Side-chain replacements in a minibinder against a cyanobacterial nucleotidyltransferase domain

The target was a polymerase beta nucleotidyltransferase domain-containing protein from Cyanobacteriota.

Target sequence: MAKTALDLSPDEWKQYRLPERPITPEIEARWYRAWQLIPELVRRLREDFGAQQIKVFGSAINAAYFSAESDIDLAVWGIPSARYFAAALAVDEFNPEFKVDLIDPTRCHIKLRERINNEGIDV

Starting binder, 75 residues: MTEEQKQYIAEAMQGLADELRTSTDPEDQNVRAVAESVVEAILAGDFELADRFIKQARSKRLAKMMRRFIRLVLR

In silico complex, binder last:
């Protein structure tokens, strides 16, 4: 069975956290709330917009990089071009605590695409 | 900006406008009007005009999303 980050146990999650410096309890709690929201965003994108593959990238991939102002950055494959901005609006308005950026990796600069592919977490 | 980039941005924005065509919500009709104006400006290659239309959006969050979307495509 193929796993996504949403299927990981606590021990498996340790490999995705780099505790190079302490974070505040408030930022850590916000990071966990982001990851509680992500499954809802994934479901919406798959069911309502036809997403075939989704990766989380950017500061949400590591609690040590997360801040009070961090966005949730999603890369998504398989959404028709004509539906892409509607999907972006739908996920961004889902929960006012978090701004959500939606990126089509097939339509962005190669350096960003490589970063998404190399660092992104499948969800 | 390449013609492919213009067409992609225009297609995404026009798709959004098309989905809102029959909505009776005034907020949705504002979004629709902004999106259609941006389509025309982008296809004409006039990014300053597109930005002025985006500023007319009642939602500042929508305006920020539109600007970011365009910037990411153009990078």
């Amino acid at each position: 069975m193929a796993k996504t980050a949403l299927d990981l146990s606590p021990d498996e999650w340790k490999q995705y956290r780099l505790p190079e410096r302490p974070i505040t309890p408030e930022i850590e709690a916000r990071w966990y709330r982001a990851w509680q929201l992500i499954p809802e965003l994934v479901r919406r994108l798959r069911e309502d917009f036809g997403a075939q593959q989704i990766k989380v990238f950017g500061s949400a991939i590591n609690a040590a990089y997360f801040s009070a102002e961090s966005d949730i950055d999603l890369a998504v494959w398989g959404i028709p071009s004509a539906r892409y901005f509607a999907a972006a609006l739908a996920v961004d308005e889902f929960n006012p605590e978090f701004k959500v950026d939606l990126i089509d990796p097939t339509r962005c600069h190669i350096k960003l695409r490589e970063r998404i592919n190399n660092e992104g977490i499948d969800v | 900006m390449t013609e492919e980039q213009k067409q992609y941005i225009a297609e995404a924005m026009q798709g959004l406008a098309d989905e809102l065509r029959t909505s009776t919500d005034p907020e949705d009709q504002n979004v629709r009007a902004v999106a259609e104006s941006v389509v025309e400006a982008i296809l004409a290659g006039d990014f300053e005009l597109a930005d002025r239309f985006i500023k007319q959006a009642r939602s500042k969050r929508l305006a920020k999303m539109m600007r970011r979307f365009i910037r990411l495509v153009l990078r």

All structures and binding outcomes here were predicted by computation, and none was measured.

We began by changing Glu11 to Leu in the binder's first helix, where the glutamate only grazed the target's Ser81 and Ala82. Predicted binding was essentially unchanged, so the starting design remained the running best. The leucine settled against both target residues, but covering these small side chains apparently offered little.

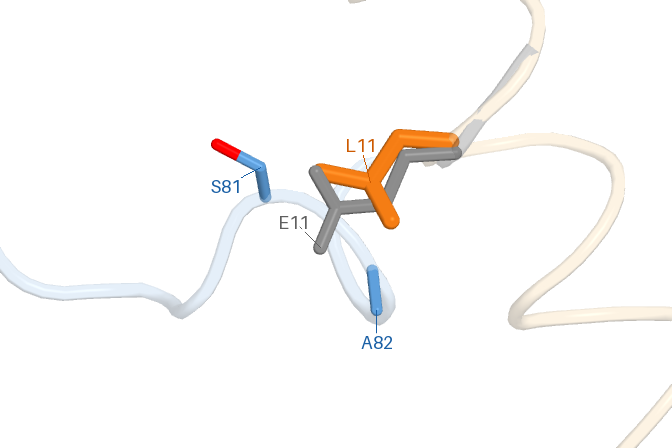
Glu11 to Leu beside target Ser81 and Ala82, with the old side chain in gray, the new one in orange and target residues in blue. The close-ups each come from a single predicted structure, whose polar contacts are dashed; the discussion ignores those that don't recur across predictions.

The second round combined Met13 to Arg in the first helix with Arg68 to Leu in the fourth. Met13 had rested on the target's Phe85, and Arg68 had formed a salt bridge with its Asp101. The pair was predicted to weaken binding and was dropped. The binder shifted, Arg13 found no stable partner, and Leu68 lay against target Leu89 and Asp92. Losing either the nonpolar contact or the charge pair could have been responsible.

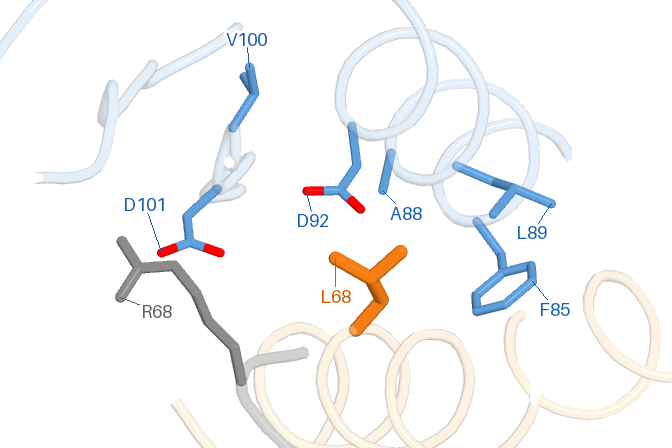
Arg68 to Leu, with the old binder laid onto the new pose, near target Phe85, Leu89, Asp92 and Asp101.

Next came Ala12 to Leu, at a first-helix position that sat against the target's Phe85. The calculation disfavored it, and alanine stayed. The leucine met target Tyr84 instead, the binder moved, and its Tyr8 and Met13 lost touch with target Ser81 and Phe85, respectively. There was probably room for only a small side chain in the original arrangement.

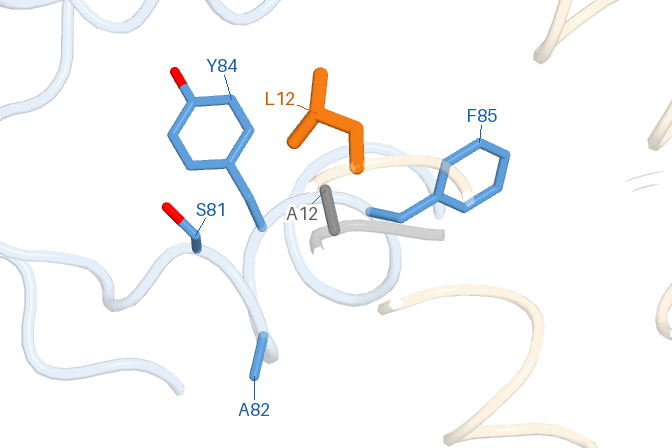
Ala12 to Leu, with target Ser81, Ala82, Tyr84 and Phe85.

Round four changed Glu11 to Tyr, again replacing the glutamate that brushed the target's Ser81 and Ala82. The calculation showed no real preference, and the running best stood. Like leucine, tyrosine made fuller contact with both residues, which suggested that extra bulk on this patch counted for little.

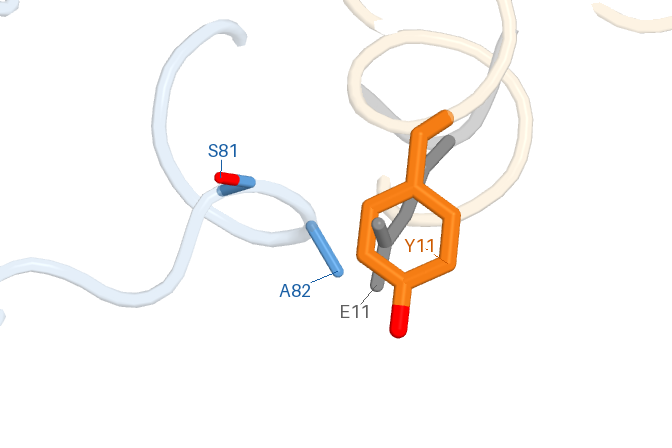
Glu11 to Tyr, next to target Ser81 and Ala82.

In round five the replacement was Lys64 to Arg, in the fourth helix, where the lysine lay close to another positive charge, the target's Lys99. This was predicted to strengthen binding and became the running best. Arg64 was still near Lys99, but now leaned against it and formed a salt bridge with target Asp92. The binder's Met65 also gained contact with target Phe85. The longer reach of arginine may have offset a repulsion that lysine had left uncompensated.

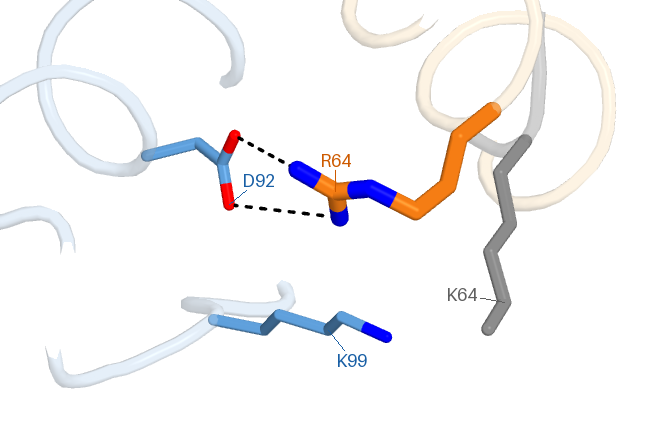
Lys64 to Arg, with target Asp92 and Lys99.

With Arg64 in place, we changed Tyr8 to Thr in the first helix. The tyrosine had lain against the target's Ser81 and Arg107. The replacement was predicted to diminish binding sharply, and it was discarded. Threonine retained only the Arg107 contact. A short, branched side chain probably could not cover the surface that an aromatic ring had spanned.

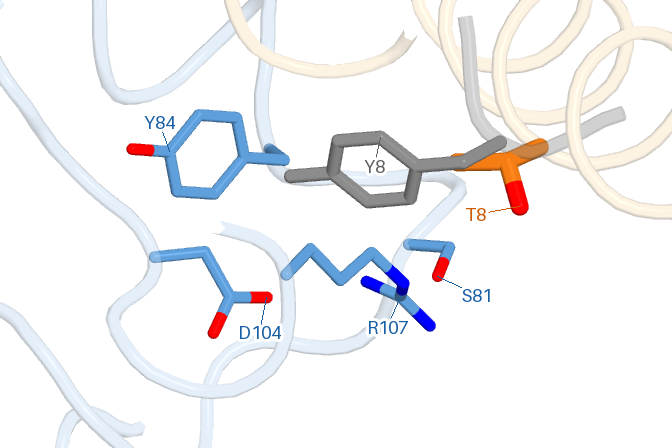
Tyr8 to Thr, among target Ser81, Tyr84, Asp104 and Arg107.

Round seven paired Arg64 to Tyr with Arg75 to Gly. Arg64 had bridged to target Asp92 and touched Lys99, while Arg75, at the binder's tail, had skimmed target His109 and Leu112. Computed binding stayed about level, and neither replacement was kept. Tyr64 had no lasting contact, and Gly75 only grazed His109. Tyrosine gave up the salt bridge but also removed the positive charge beside Lys99, so those effects may have cancelled, although the second replacement left this uncertain.

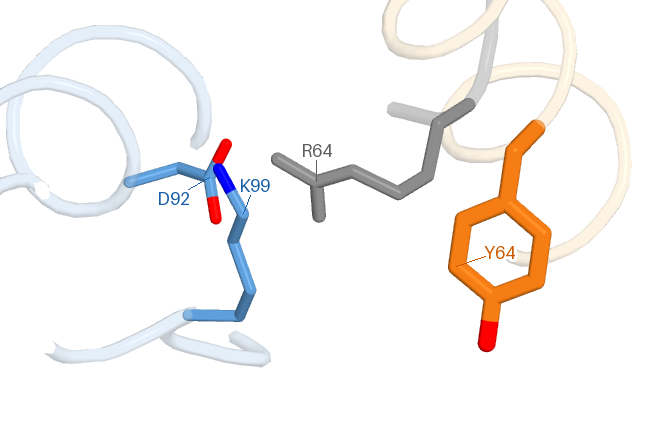
Arg64 to Tyr, with target Asp92 and Lys99.

We then took Phe69 to Tyr, in the fourth helix, where the ring rested on the target's Phe85. This was disfavored by the calculation, so phenylalanine remained. Tyrosine touched the same residue, and the contacts did not explain the difference. One possibility was the cost of placing a hydroxyl group in nonpolar surroundings.

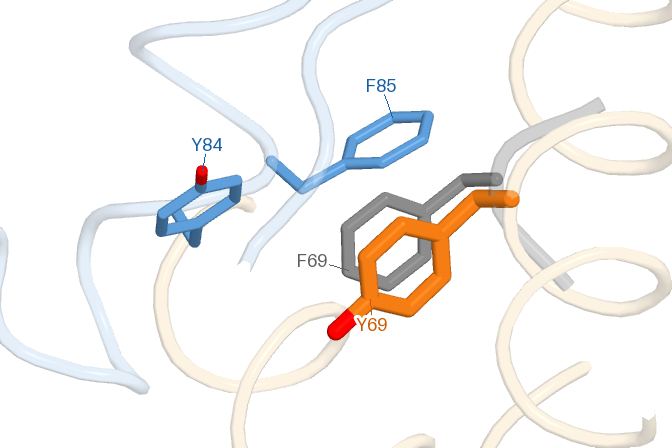
Phe69 to Tyr, beside target Tyr84 and Phe85.

Round nine brought together Tyr8 to Phe and Val31 to Ser. Tyr8 had contacted the target's Ser81 and Arg107, whereas Val31, in the second helix, had no consistent contact with the target. Together they were predicted to boost binding, and both joined Arg64 in the running best. Phe8 kept the tyrosine's partners and added target Tyr84 and Asp104, while Ser31 stayed out of the interface. The binder's Glu11 gained a hydrogen bond to target Ser81, though Arg64 lost its bridge to target Asp92. A better-seated ring without the hydroxyl was a plausible reason, but neither replacement was tested alone.

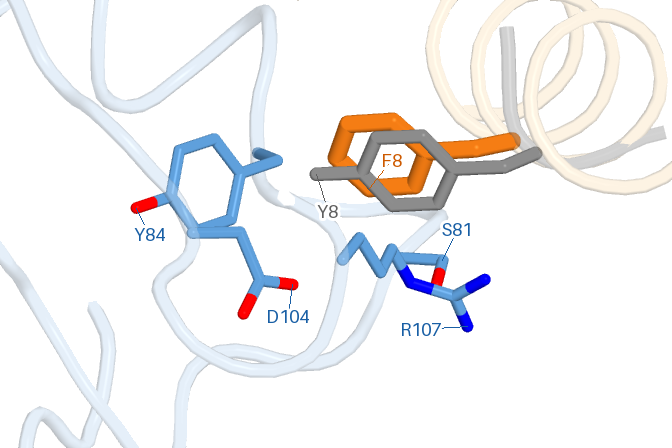
Tyr8 to Phe, among target Ser81, Tyr84, Asp104 and Arg107.

The tenth round combined Leu16 to Ile with Arg75 to Ser. Leu16, in the first helix, had pressed on the target's Phe85 and Leu89, and Arg75 had made only glancing contacts, including target Asp101 and His109. The pair left predicted binding much as it was and was not carried forward. Ile16 held both contacts and added target Ala86, while Ser75 just reached His109. A similar nonpolar side chain seemed to serve equally well at position 16.

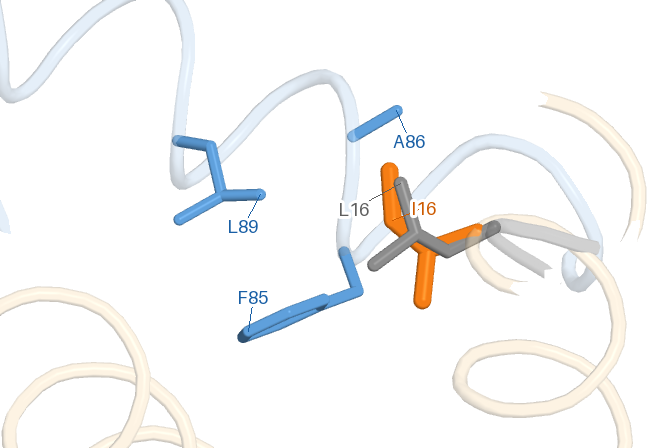
Leu16 to Ile, with target Phe85, Ala86 and Leu89.

Next was Leu62 to Arg, at a fourth-helix position then touching the target's Phe85. The calculation was indifferent, and leucine stayed. Arg62 made only faint contact with target Phe85 and Leu89, while the binder's Arg64 regained its salt bridge to target Asp92. Either the leucine contributed little, or the restored bridge made up for its loss.

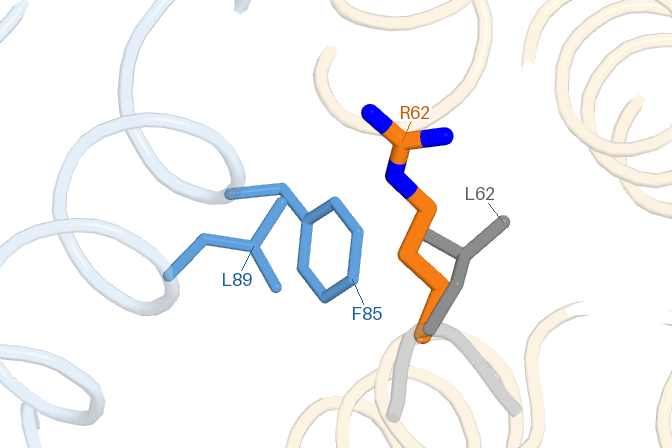
Leu62 to Arg, near target Phe85 and Leu89.

In round twelve we changed Leu72 to Ala, late in the fourth helix, where leucine lay on the target's Asp101 and Ile103. No appreciable change in binding was predicted, and the running best held. Alanine scarcely reached target Leu102 and Ile103, but the binder's Arg75 formed a salt bridge with Asp101. Contact with this target strand appeared to be dispensable at position 72, or at least replaceable.

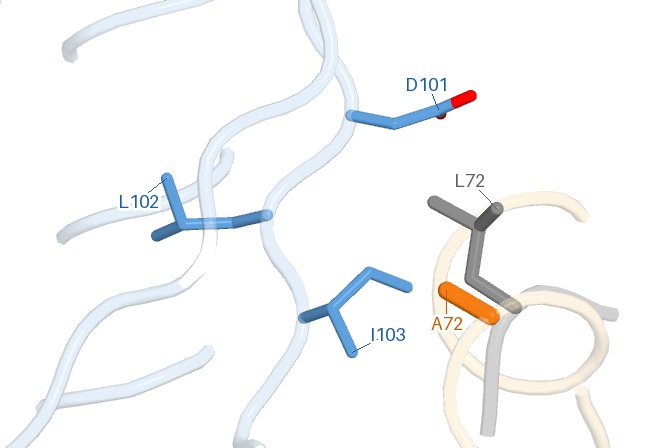
Leu72 to Ala, alongside target Asp101, Leu102 and Ile103.

Round thirteen joined Glu11 to Val with Leu72 to Ile. Glu11 had been hydrogen-bonded to the target's Ser81, and Leu72 had rested on its Asp101 and Ile103. The calculation rated this about even with the running best, which was retained. Val11 sat against target Ser81 and Ala82 without the hydrogen bond, and Ile72 preserved the leucine's contacts. Both positions again looked tolerant.

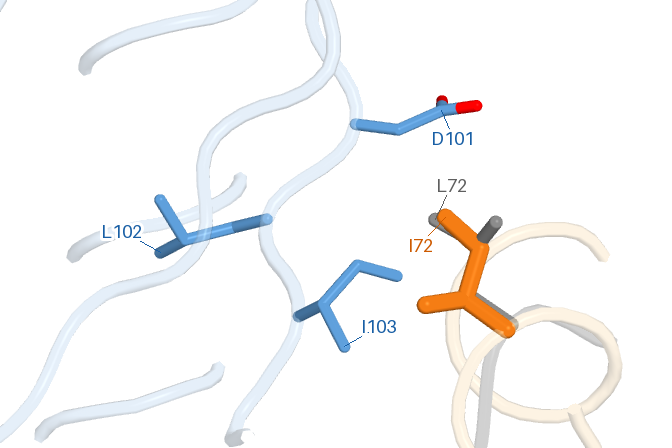
Leu72 to Ile, alongside target Asp101, Leu102 and Ile103.

We returned to the first helix for Met13 to Phe, replacing a methionine that lay against the target's Phe85. The calculation favored this replacement, and it entered the running best. Phe13 had the same partner, so the contacts alone did not account for the gain. A rigid aromatic ring may have fitted against Phe85 more snugly than flexible methionine did.

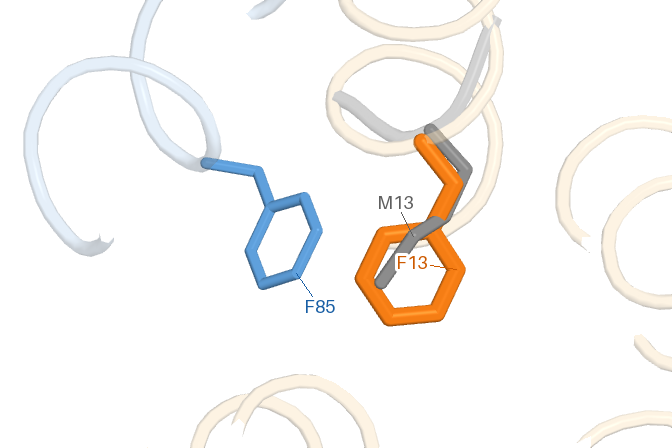
Met13 to Phe, beside target Phe85.

Round fifteen reversed a charge in the fourth helix with Arg61 to Asp. The arginine had made a hydrogen bond to the backbone of target Leu89 and a salt bridge with target Asp92. Predicted binding hardly moved, and arginine was kept. Asp61 made no persistent contact, so the lost polar interactions were probably worth little, perhaps because water could satisfy the same groups.

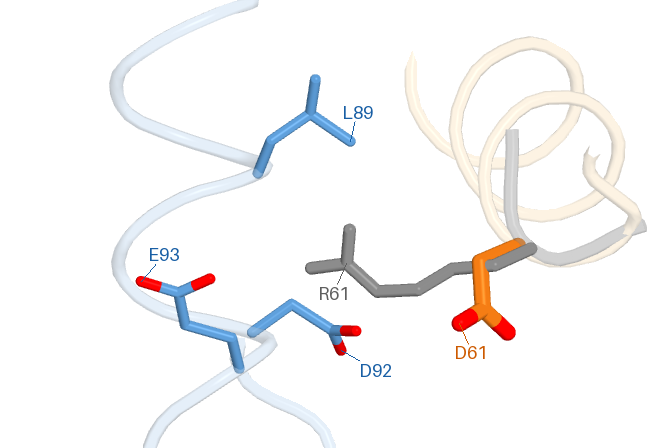
Arg61 to Asp, with target Leu89, Asp92 and Glu93.

Then came Phe8 to Leu together with Arg68 to Gln. Phe8 had spanned the target's Ser81, Tyr84, Asp104 and Arg107, while Arg68 had lain against its Lys99 and bridged to Asp101. This combination was predicted to weaken binding greatly and was set aside. Leu8 touched only Arg107, Gln68 merely brushed target Asp101 and Ile103, and contacts around target Phe85 and Leu89 rearranged. The shrunken contact at position 8 recalled threonine, but the missing Arg68 salt bridge could also have contributed.

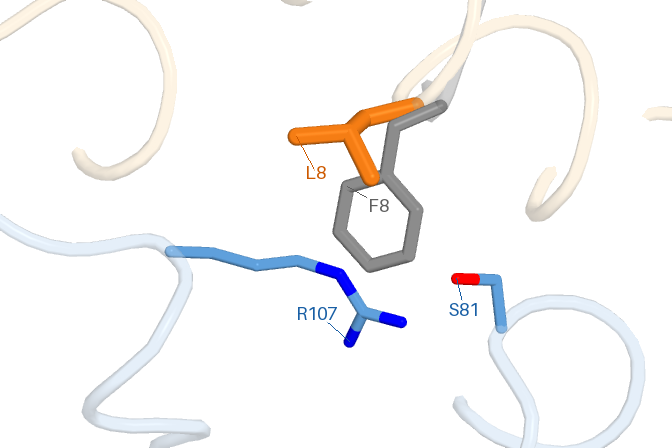
Phe8 to Leu, with the old binder laid onto the new pose, near target Ser81 and Arg107.

In round seventeen the replacement was Arg61 to Ile, at the residue that engaged the target's Leu89 backbone and Asp92. It was neutral in the calculation and was not adopted. Isoleucine, like aspartate, found no steady partner. That such different side chains fared alike suggested that little depended on this position.

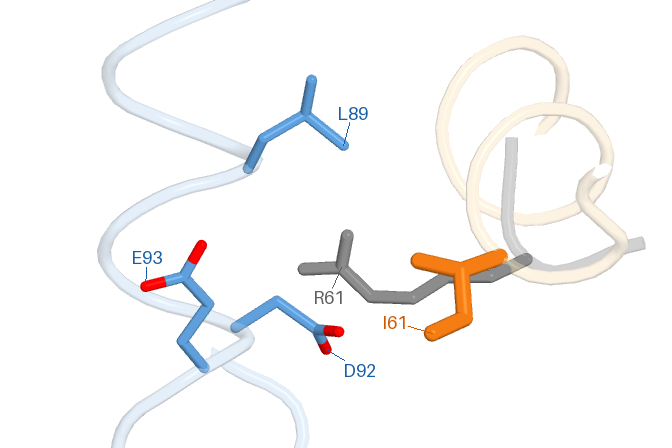
Arg61 to Ile, with target Leu89, Asp92 and Glu93.

Round eighteen combined Phe8 to Ile with Arg61 to Asn. The ring had covered target Ser81, Tyr84, Asp104 and Arg107, and the arginine had reached target Leu89 and Asp92. The pair was predicted to diminish binding, leaving the running best in place. Ile8 kept only Arg107, and Asn61 made slight contact with the arginine's former partners. Since other replacements at position 61 had been neutral, losing the ring was the likelier cause, though this round did not isolate it.

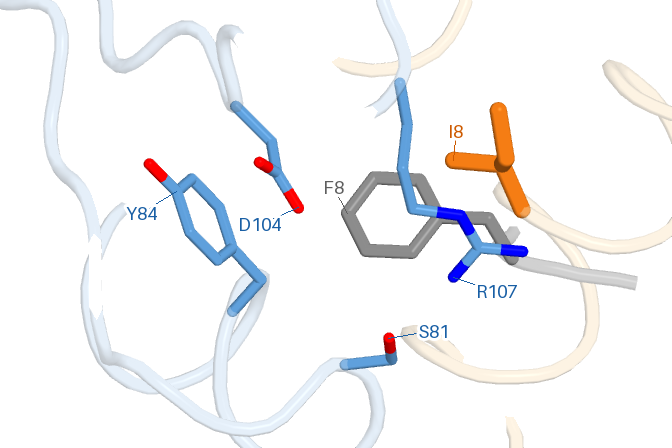
Phe8 to Ile, among target Ser81, Tyr84, Asp104 and Arg107.

The best design of the series carried Tyr8 to Phe, Met13 to Phe, Val31 to Ser and Lys64 to Arg. The calculation favored it over the start by a large margin, and its interface was predicted with confidence.

Final binder: MTEEQKQFIAEAFQGLADELRTSTDPEDQNSRAVAESVVEAILAGDFELADRFIKQARSKRLARMMRRFIRLVLR

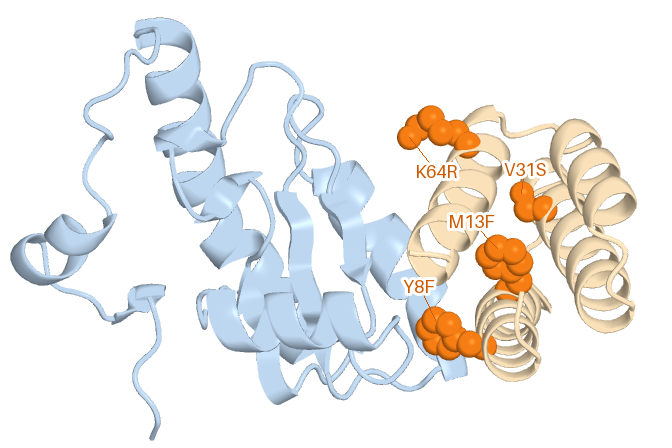
The whole final complex, with the target in pale blue, the binder in pale orange and side chains that differ from the start as orange spheres.

For this target, the predictions favored a nonpolar cluster around its Phe85, built from the binder's Ala12, Phe13, Leu16, Leu62, Met65, Met66 and Phe69. Within it, they preferred a small side chain at position 12 and phenylalanine at 13 and 69. They also favored an aromatic ring at binder position 8, where phenylalanine reached target Ser81, Tyr84, Asp104 and Arg107. Near target Asp92 and Lys99, arginine was preferred to lysine at binder position 64. Keeping Arg68 opposite target Asp101 looked prudent, although it was only ever replaced alongside another residue, and the contribution of Ser31 was likewise unresolved.

Binder positions 11, 61, 62, 72 and 75 accepted the replacements tried with little predicted effect, even when hydrogen bonds or salt bridges disappeared. The choices to avoid, according to the predictions, were a nonaromatic side chain at position 8, leucine's bulk at 12, an added hydroxyl at 69, and the combination of a charge at 13 with the loss of arginine at 68.